# Side-chain replacements in a minibinder against an FtsJ domain protein

## The site

A site that mixes nonpolar and charged side chains poses a chemical problem: a binder must shield the former from water without burying the latter unpaired. The target, a bacterial ribosomal RNA methyltransferase FtsJ domain-containing protein, presents such a mixture across its strands and loops. All structures and binding effects here are computed, not measured, and may be mistaken.

Target sequence: MDRTNVRYVEQLPEELDLATIDTSFISLKLTLPAARRWLRPGGHIVSLVKPQFEAGREQVGKGGVVRDPAVHRAVLLELLAWGEAQGLGPQGLIRSPITGPAGNVEFLAHWRPGAETEIDGPRLVEICLES

Starting minibinder, 68 residues: MNPLLIIKAKDDDDDDDDVKEELKKFKDILKELIKKLKANPNSPAFKNLKVLLPLIINPPRRLYIFRL

This is the structural model for those sequences.
Amino acid sequence: MDRTNVRYVEQLPEELDLATIDTSFISLKLTLPAARRWLRPGGHIVSLVKPQFEAGREQVGKGGVVRDPAVHRAVLLELLAWGEAQGLGPQGLIRSPITGPAGNVEFLAHWRPGAETEIDGPRLVEICLES
Amino acid sequence: MNPLLIIKAKDDDDDDDDVKEELKKFKDILKELIKKLKANPNSPAFKNLKVLLPLIINPPRRLYIFRL
């Protein structure tokens, strides 16, 4: 097996009960559909939302830090709306108590693909930003 | 998908320290979240996290997805 070519690697003999996503330099809009493929029906995804990797290039400050709460709000609202439209079933959103390496504020989102959305996304986003 | 998405299986191997280390960040985040949620148990986020807590504290023997 070619150890460096991910396209040919089979790493999932069984369906997942829980997938966790902590990725850098890639949008959750790419990683969430990939993780969903490997979940069993009723499985869970917990993803770390990193605004510095979701925002537009001009919205990221020096040092790769997003400090503007308006950018945090836009990233979170768009992600939740997109995930609902994809059938990812957003279930929760909280502010992470641990910042990224450069001091970036990060968030945790909980997804249940195939389930109905059970959150008030805009309200949870405002709660996260008031923390 | 680029960059590489690393997917790890949790199994019964008692010597699988690599899986334990890769889960450490999520365990640390969870520990701090539990403290904050106990201090504010009426938070709307607390309702949805109650479903997650048993899964994260005692993760199932299925695969986890990690990326750096």

Each variant is made from the best design so far, called the reference, and compared with it.

## The binder's first strand and helices

The first variant has leucine in place of Ile7, in the first strand, and histidine in place of Ile56, in the second helix. It underperforms in silico and is dropped. Neither it nor the starting design can be placed reliably on the target, so contacts offer no explanation.

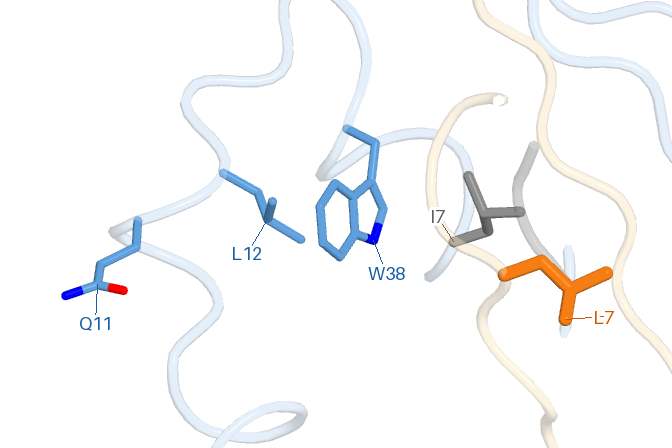
Leucine in place of binder Ile7, with target Gln11, Leu12 and Trp38; close-ups show the old side chain in gray, the new in orange and target residues in blue. Throughout, dashed lines are the polar contacts of just the one model drawn; some don't hold up in repeat predictions, and the text doesn't count them.

With threonine in place of Phe26, in the first helix, predicted affinity is lower. A large aromatic side chain becomes small and polar, but the binding mode is uncertain both before and after. The starting design remains the reference.

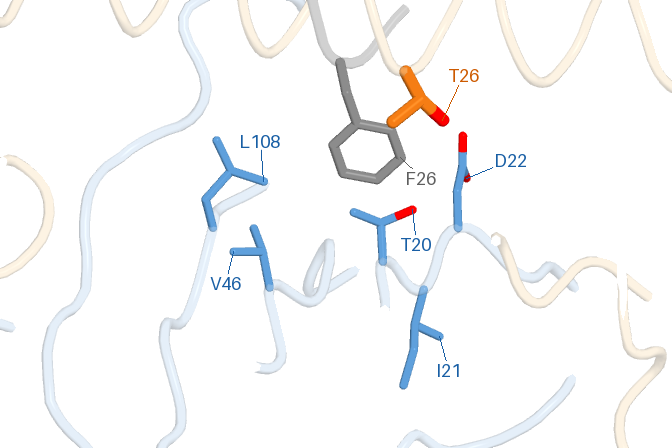
Threonine in place of binder Phe26, with target Thr20, Asp22, Val46 and Leu108.

Phenylalanine in place of Leu5, together with glutamate in place of Asp14, comes out ahead in the prediction, and both are carried forward. The binder now has a defined position on the target. However, its Phe5, in the first strand, only grazes target Thr4, and its Glu14, in the first helix, finds no consistent partner. These contacts do little to explain the gain, and neither replacement can be credited alone.

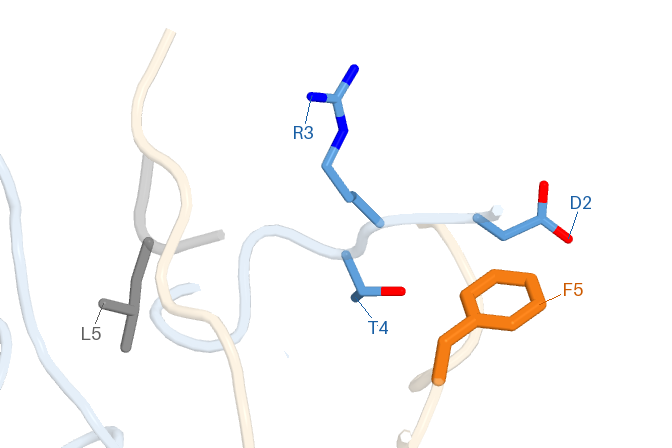
Phenylalanine in place of binder Leu5, with target Asp2, Arg3 and Thr4 and the old binder laid onto the new pose.

Glutamate in place of Phe26 and leucine in place of Val51 are together predicted to destabilize the complex severely, and are discarded. In the reference, binder Phe26 lies against target Thr20, Asp22, Val46 and Leu108, whereas binder Val51 only brushes target His110. The variant has no reliable placement. Losing the ring plausibly uncovers nonpolar surface, as threonine also would, and glutamate brings a negative charge toward an aspartate. The leucine's share is unknown.

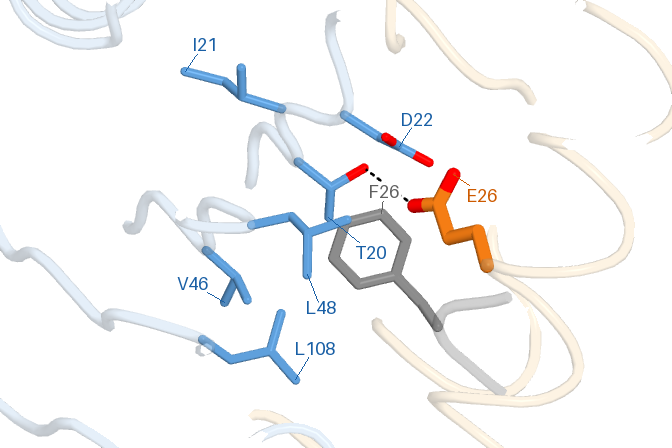
Glutamate in place of binder Phe26, with target Thr20, Asp22, Val46 and Leu108.

Leucine in place of Ile29 is predicted to be harmful and is not kept. The isoleucine, in the binder's first helix, rests on target Ser96 and Ile98, and with leucine the binding mode becomes uncertain. The two side chains are isomers, which suggests that the position of the branch matters here.

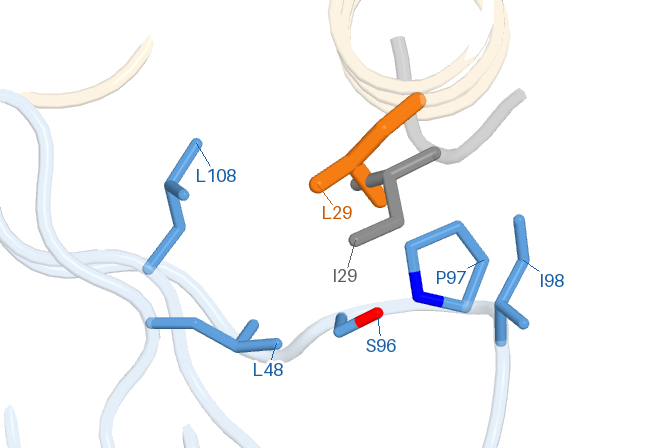
Leucine in place of binder Ile29, with target Ser96, Pro97 and Ile98.

A variant with methionine in place of Leu52, glutamate in place of Leu63 and leucine in place of Ile65 comes out behind in the prediction, leaving the reference unchanged. Beforehand, binder Leu52 meets target His110. In the binder's second strand, Leu63 lightly contacts target Leu16, Leu18 and Thr20, and Ile65 just reaches that threonine. The variant loses its defined placement. A carboxylate beside leucines could be costly, but the three effects are entangled.

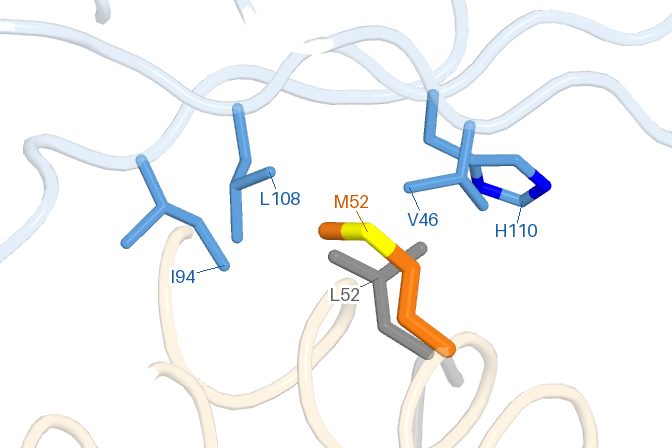
Methionine in place of binder Leu52, with target Val46, Ile94, Leu108 and His110.

Lysine in place of Glu22, leucine in place of Lys25 and serine in place of Ala45 jointly underperform in silico and are set aside. In the reference, binder Lys25 lies along target Leu48 and forms a salt bridge with target Glu106, although the like-charged target Lys50 is close. Binder Glu22 and Ala45 graze target Asp22 and Ile94, respectively. Leucine cannot form the salt bridge, which may be one reason the variant finds no settled position.

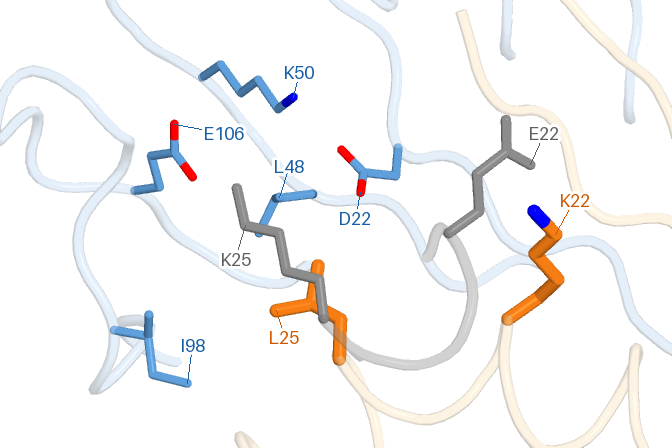
Leucine in place of binder Lys25 and lysine in place of binder Glu22, with target Asp22, Leu48, Lys50 and Glu106.

With glutamate in place of Lys25, leucine in place of Arg61 and methionine in place of Leu68, predicted affinity is lower, and the reference stands. The binder's loop residues contribute little beforehand: Arg61 skims target Asp17, and Leu68 has no persistent contact. The variant cannot be placed with confidence. Reversing the charge at binder position 25 could turn attraction to target Glu106 into repulsion, although no variant changes that lysine alone.

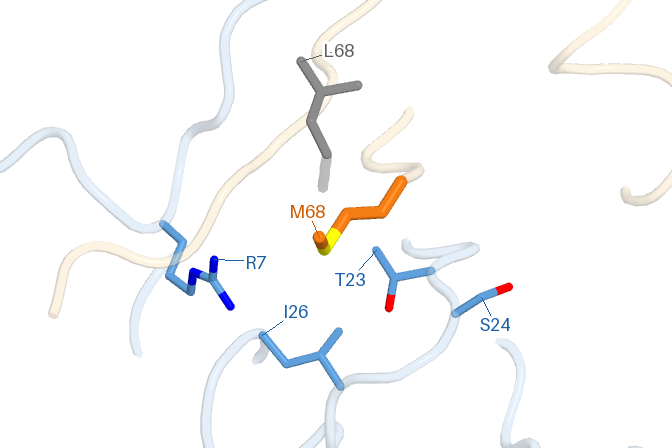
Methionine in place of binder Leu68, with target Thr23, Ser24 and Ile26 and the variant laid onto the earlier design's pose.

## The face and edge of the target's sheet

Methionine in place of Leu52, on its own, is predicted to stabilize the complex and enters the reference. From the binder's second helix, leucine reaches only target His110, whereas methionine also meets target Val46 and Leu108. Its longer, flexible chain appears to suit this nonpolar face. Elsewhere, binder Leu23, Phe26 and Ala45 gain packing with target Thr20, Leu48 and Ile94, respectively, while binder Pro44 and Asn48 lose it with target Ile127 and Ile94. The earlier setback involving this methionine therefore probably stems from one or both of the accompanying strand replacements.

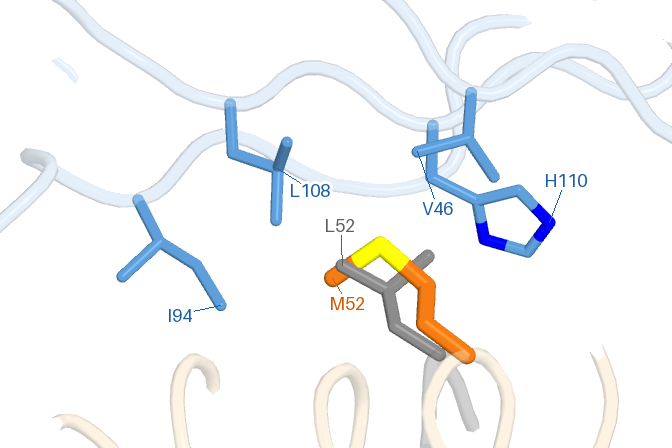
Methionine in place of binder Leu52, with target Val46, Ile94, Leu108 and His110.

Alanine in place of Tyr64 outperforms the reference in silico and is retained. The tyrosine, in the binder's second strand, contacts target Leu12, Leu16, Ala19 and Trp38. Alanine gives up all of this but preserves the backbone hydrogen bonds to target Leu18 and Thr20. Strand pairing thus seems to be what matters here, and the bulky ring may hinder it despite touching more surface.

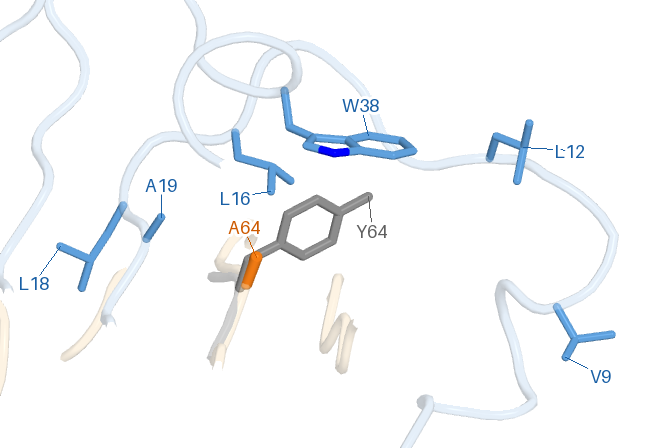
Alanine in place of binder Tyr64, with target Leu12, Leu16, Leu18, Ala19 and Trp38.

## The target's flanking loops

Leucine in place of Ile29, now in the updated reference, comes out behind in the prediction, so isoleucine stays. The leucine keeps contact with target Ser96 but exchanges target Ile98 for Pro97. Binder Phe26 and Leu55 also lose target Ser47 and Leu18, respectively, though binder Lys25 gains a salt bridge to target Asp22. Both tests of leucine suggest that isoleucine's shape fits this loop better.

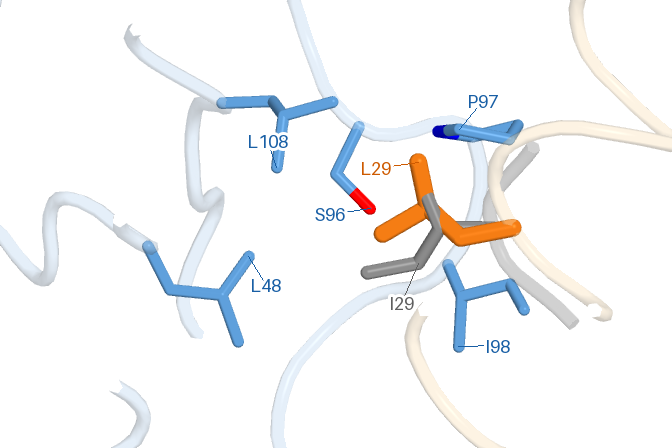
Leucine in place of binder Ile29, with target Ser96, Pro97, Ile98 and Leu108.

Valine in place of Ala9, serine in place of Leu49 and asparagine in place of Leu68 are predicted to be helpful as a set, and all are carried forward. Before and after, binder position 9 lacks a consistent partner and position 49 only grazes target Ile94. At the binder's C-terminus, Asn68 loses leucine's backbone hydrogen bond to target Asp22, keeps contact with target Thr23, and now lies against target Ser24, hydrogen bonding to its backbone. A polar amide plausibly suits this loop, but its contribution is not isolated.

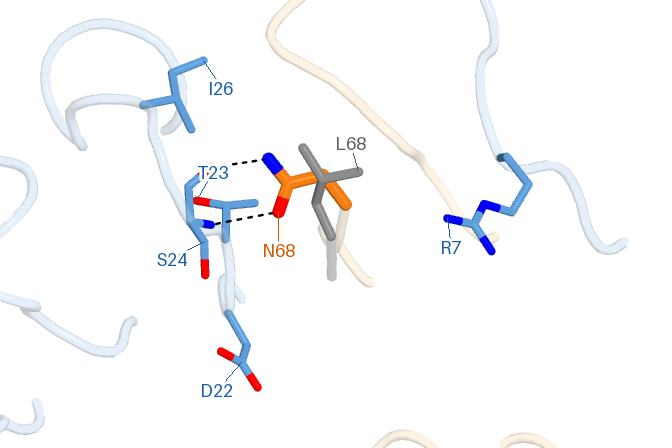
Asparagine in place of binder Leu68, with target Asp22, Thr23 and Ser24.

## The binder's second helix

With proline in place of Ala45, predicted affinity is much lower, and alanine is kept. The alanine sits against target Ile94, whereas proline meets target Ile127. Binder Asn48 loses both its packing with target Ile94 and its hydrogen bond to target His110, and binder Pro44 leaves target Leu124. Proline restricts the backbone and lacks an amide hydrogen, so it may reshape this part of the helix. New contacts from binder Leu4 and Ile6 evidently do not compensate.

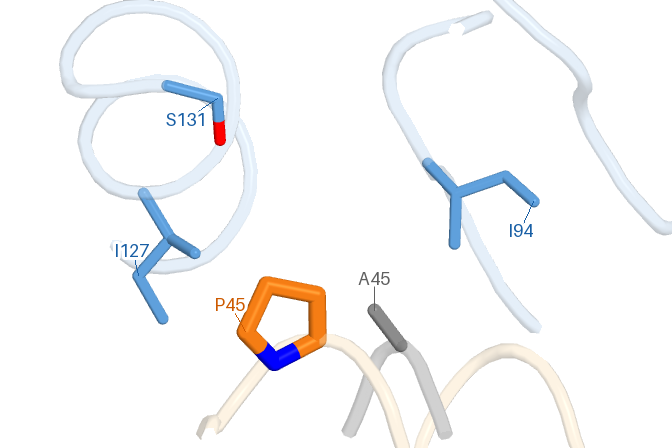
Proline in place of binder Ala45, with target Ile94, Ile127 and Ser131.

Lysine in place of Asn48 is predicted to be harmless, with no clear benefit, and is not adopted. Both side chains contact target Ile94 and hydrogen bond to target His110, so they appear to fill the same role. Lysine's added bond to the backbone of target Gln91 brings no evident advantage.

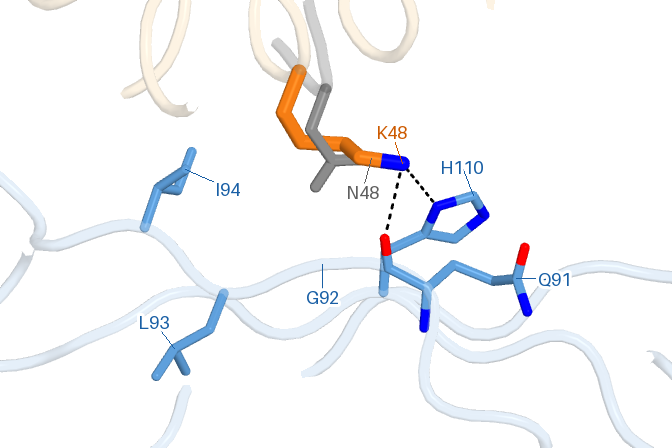
Lysine in place of binder Asn48, with target Gln91, Ile94 and His110.

## The binder's loops and helical surfaces

Glycine in place of Ile29, combined with methionine in place of Arg62, falls far behind in the prediction and is discarded. Glycine loses target Ser96 and scarcely reaches target Ile98. In the reference, binder Arg62 lies along target Glu15 and Leu16, bonds to the backbone of that glutamate, and pairs its own backbone with target Asp17 and Leu18. Methionine merely rests against target Leu18, and the whole binder shifts. Either replacement could remove an anchor, and glycine may also weaken the helix.

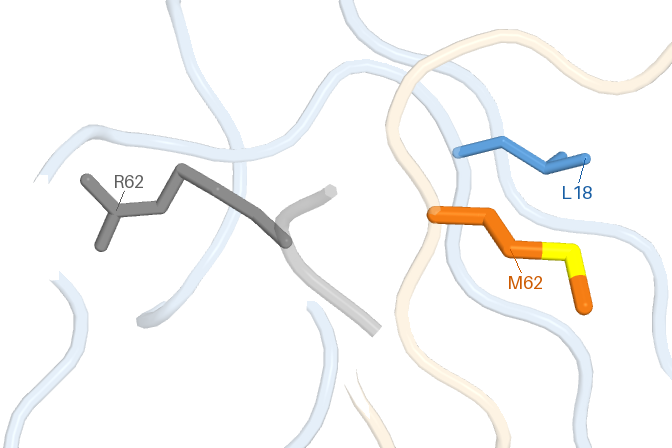
Methionine in place of binder Arg62, with target Leu18 and the old binder laid onto the new pose.

Alanine in place of Asp28 leaves predicted affinity essentially unchanged, and the reference stands. Either side chain only skims target Ile98, consistent with a peripheral position on the first helix where charge matters little.

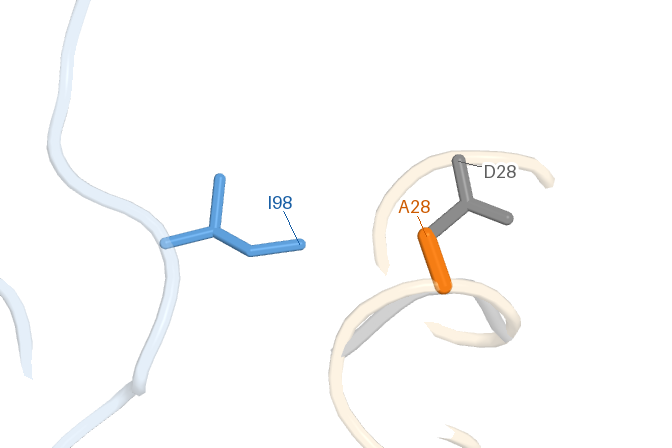
Alanine in place of binder Asp28, with target Ile98.

Methionine in place of Glu22 is predicted to be very harmful and is dropped. Neither residue holds a steady contact with the target, so direct interactions do not explain the result. Packing changes elsewhere: binder Leu30, Pro44 and Ala45 yield target Leu108, Leu124 and Ile94 to binder Ile29, Asn48 and Ser49, respectively. The glutamate may indirectly influence how the helices sit.

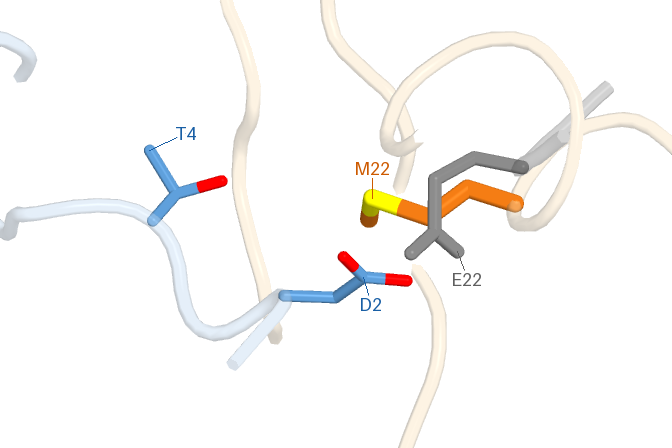
Methionine in place of binder Glu22, with target Asp2 and Thr4.

Isoleucine in place of Leu55 underperforms by a wide margin in silico and is not retained. It keeps leucine's contact with target His44 and even adds target Leu18. However, binder Phe26, Leu30 and Pro44 lose target Leu48, Leu108 and Leu124, respectively, while other contacts form. Branching next to the backbone may fit poorly at this point in the second helix and disturb the wider interface.

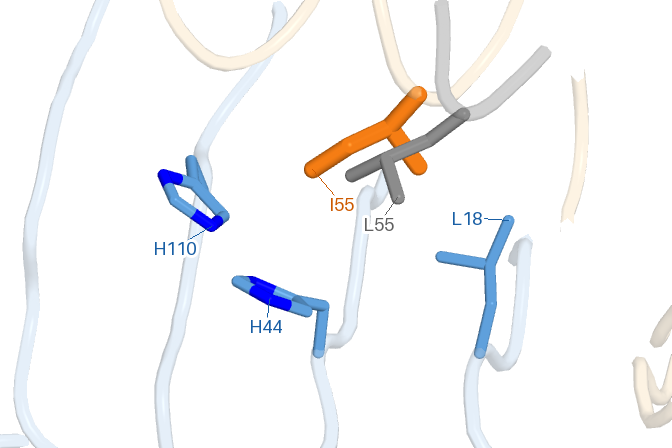
Isoleucine in place of binder Leu55, with target Leu18, His44 and His110.

Proline in place of Asn2 comes out about level in the prediction and is not carried forward. The asparagine, in the binder's N-terminal loop, has no regular partner, while proline lies against target Phe25. This extra nonpolar contact seems to add little.

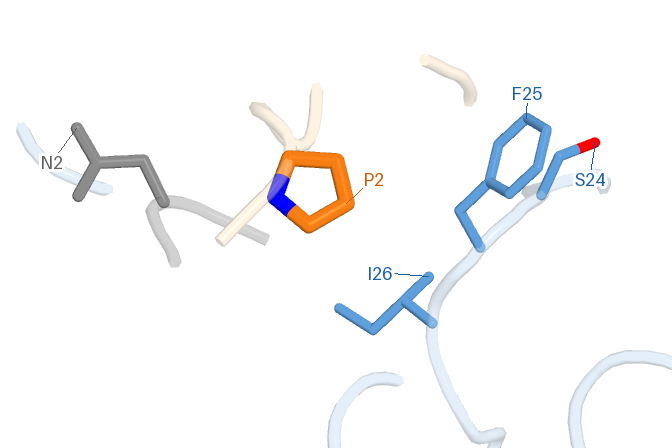
Proline in place of binder Asn2, with target Ser24, Phe25 and Ile26 and the old binder laid onto the new pose.

## The whole interface

The best design carries Phe5, Val9, Glu14, Ser49, Met52, Ala64 and Asn68. It comes out far ahead of the starting design in the prediction, and its interface is modelled with confidence.

Final sequence: MNPLFIIKVKDDDEDDDDVKEELKKFKDILKELIKKLKANPNSPAFKNSKVMLPLIINPPRRLAIFRN

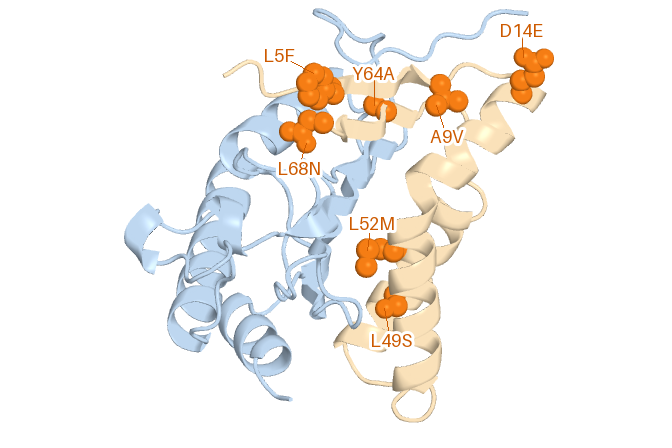
The final complex, with the target in pale blue, the binder in pale orange and side chains that differ from the start as orange spheres.

The predictions favor a binder that covers the face of the target's sheet with closely fitted nonpolar side chains. An aromatic Phe26 and a flexible Met52 on the binder share target Val46 and Leu108. Around them, binder Ile29 meets target Ser96 and Ile98, binder Leu55 meets target His44, and a small binder Ala45 meets target Ile94. Polar groups complete this surface, with binder Lys25 opposite target Glu106 and a hydrogen-bonding asparagine or lysine at binder position 48 opposite target His110.

Along the sheet's edge, the predictions favor backbone pairing of binder Arg62, Ala64 and Phe66 with the target segment from Asp17 to Asp22. Alanine is preferred to tyrosine at binder position 64, and a polar Asn68 is compatible with the adjoining target loop.

On the binder, they disfavor small polar or acidic residues at position 26, swaps between leucine and isoleucine at 29 and 55, proline at 45 and methionine at 22. Less directly, they argue against removing Lys25 or Arg62 or placing an acid at 63. An added contact is favored only where the central packing and the strand pairing survive it.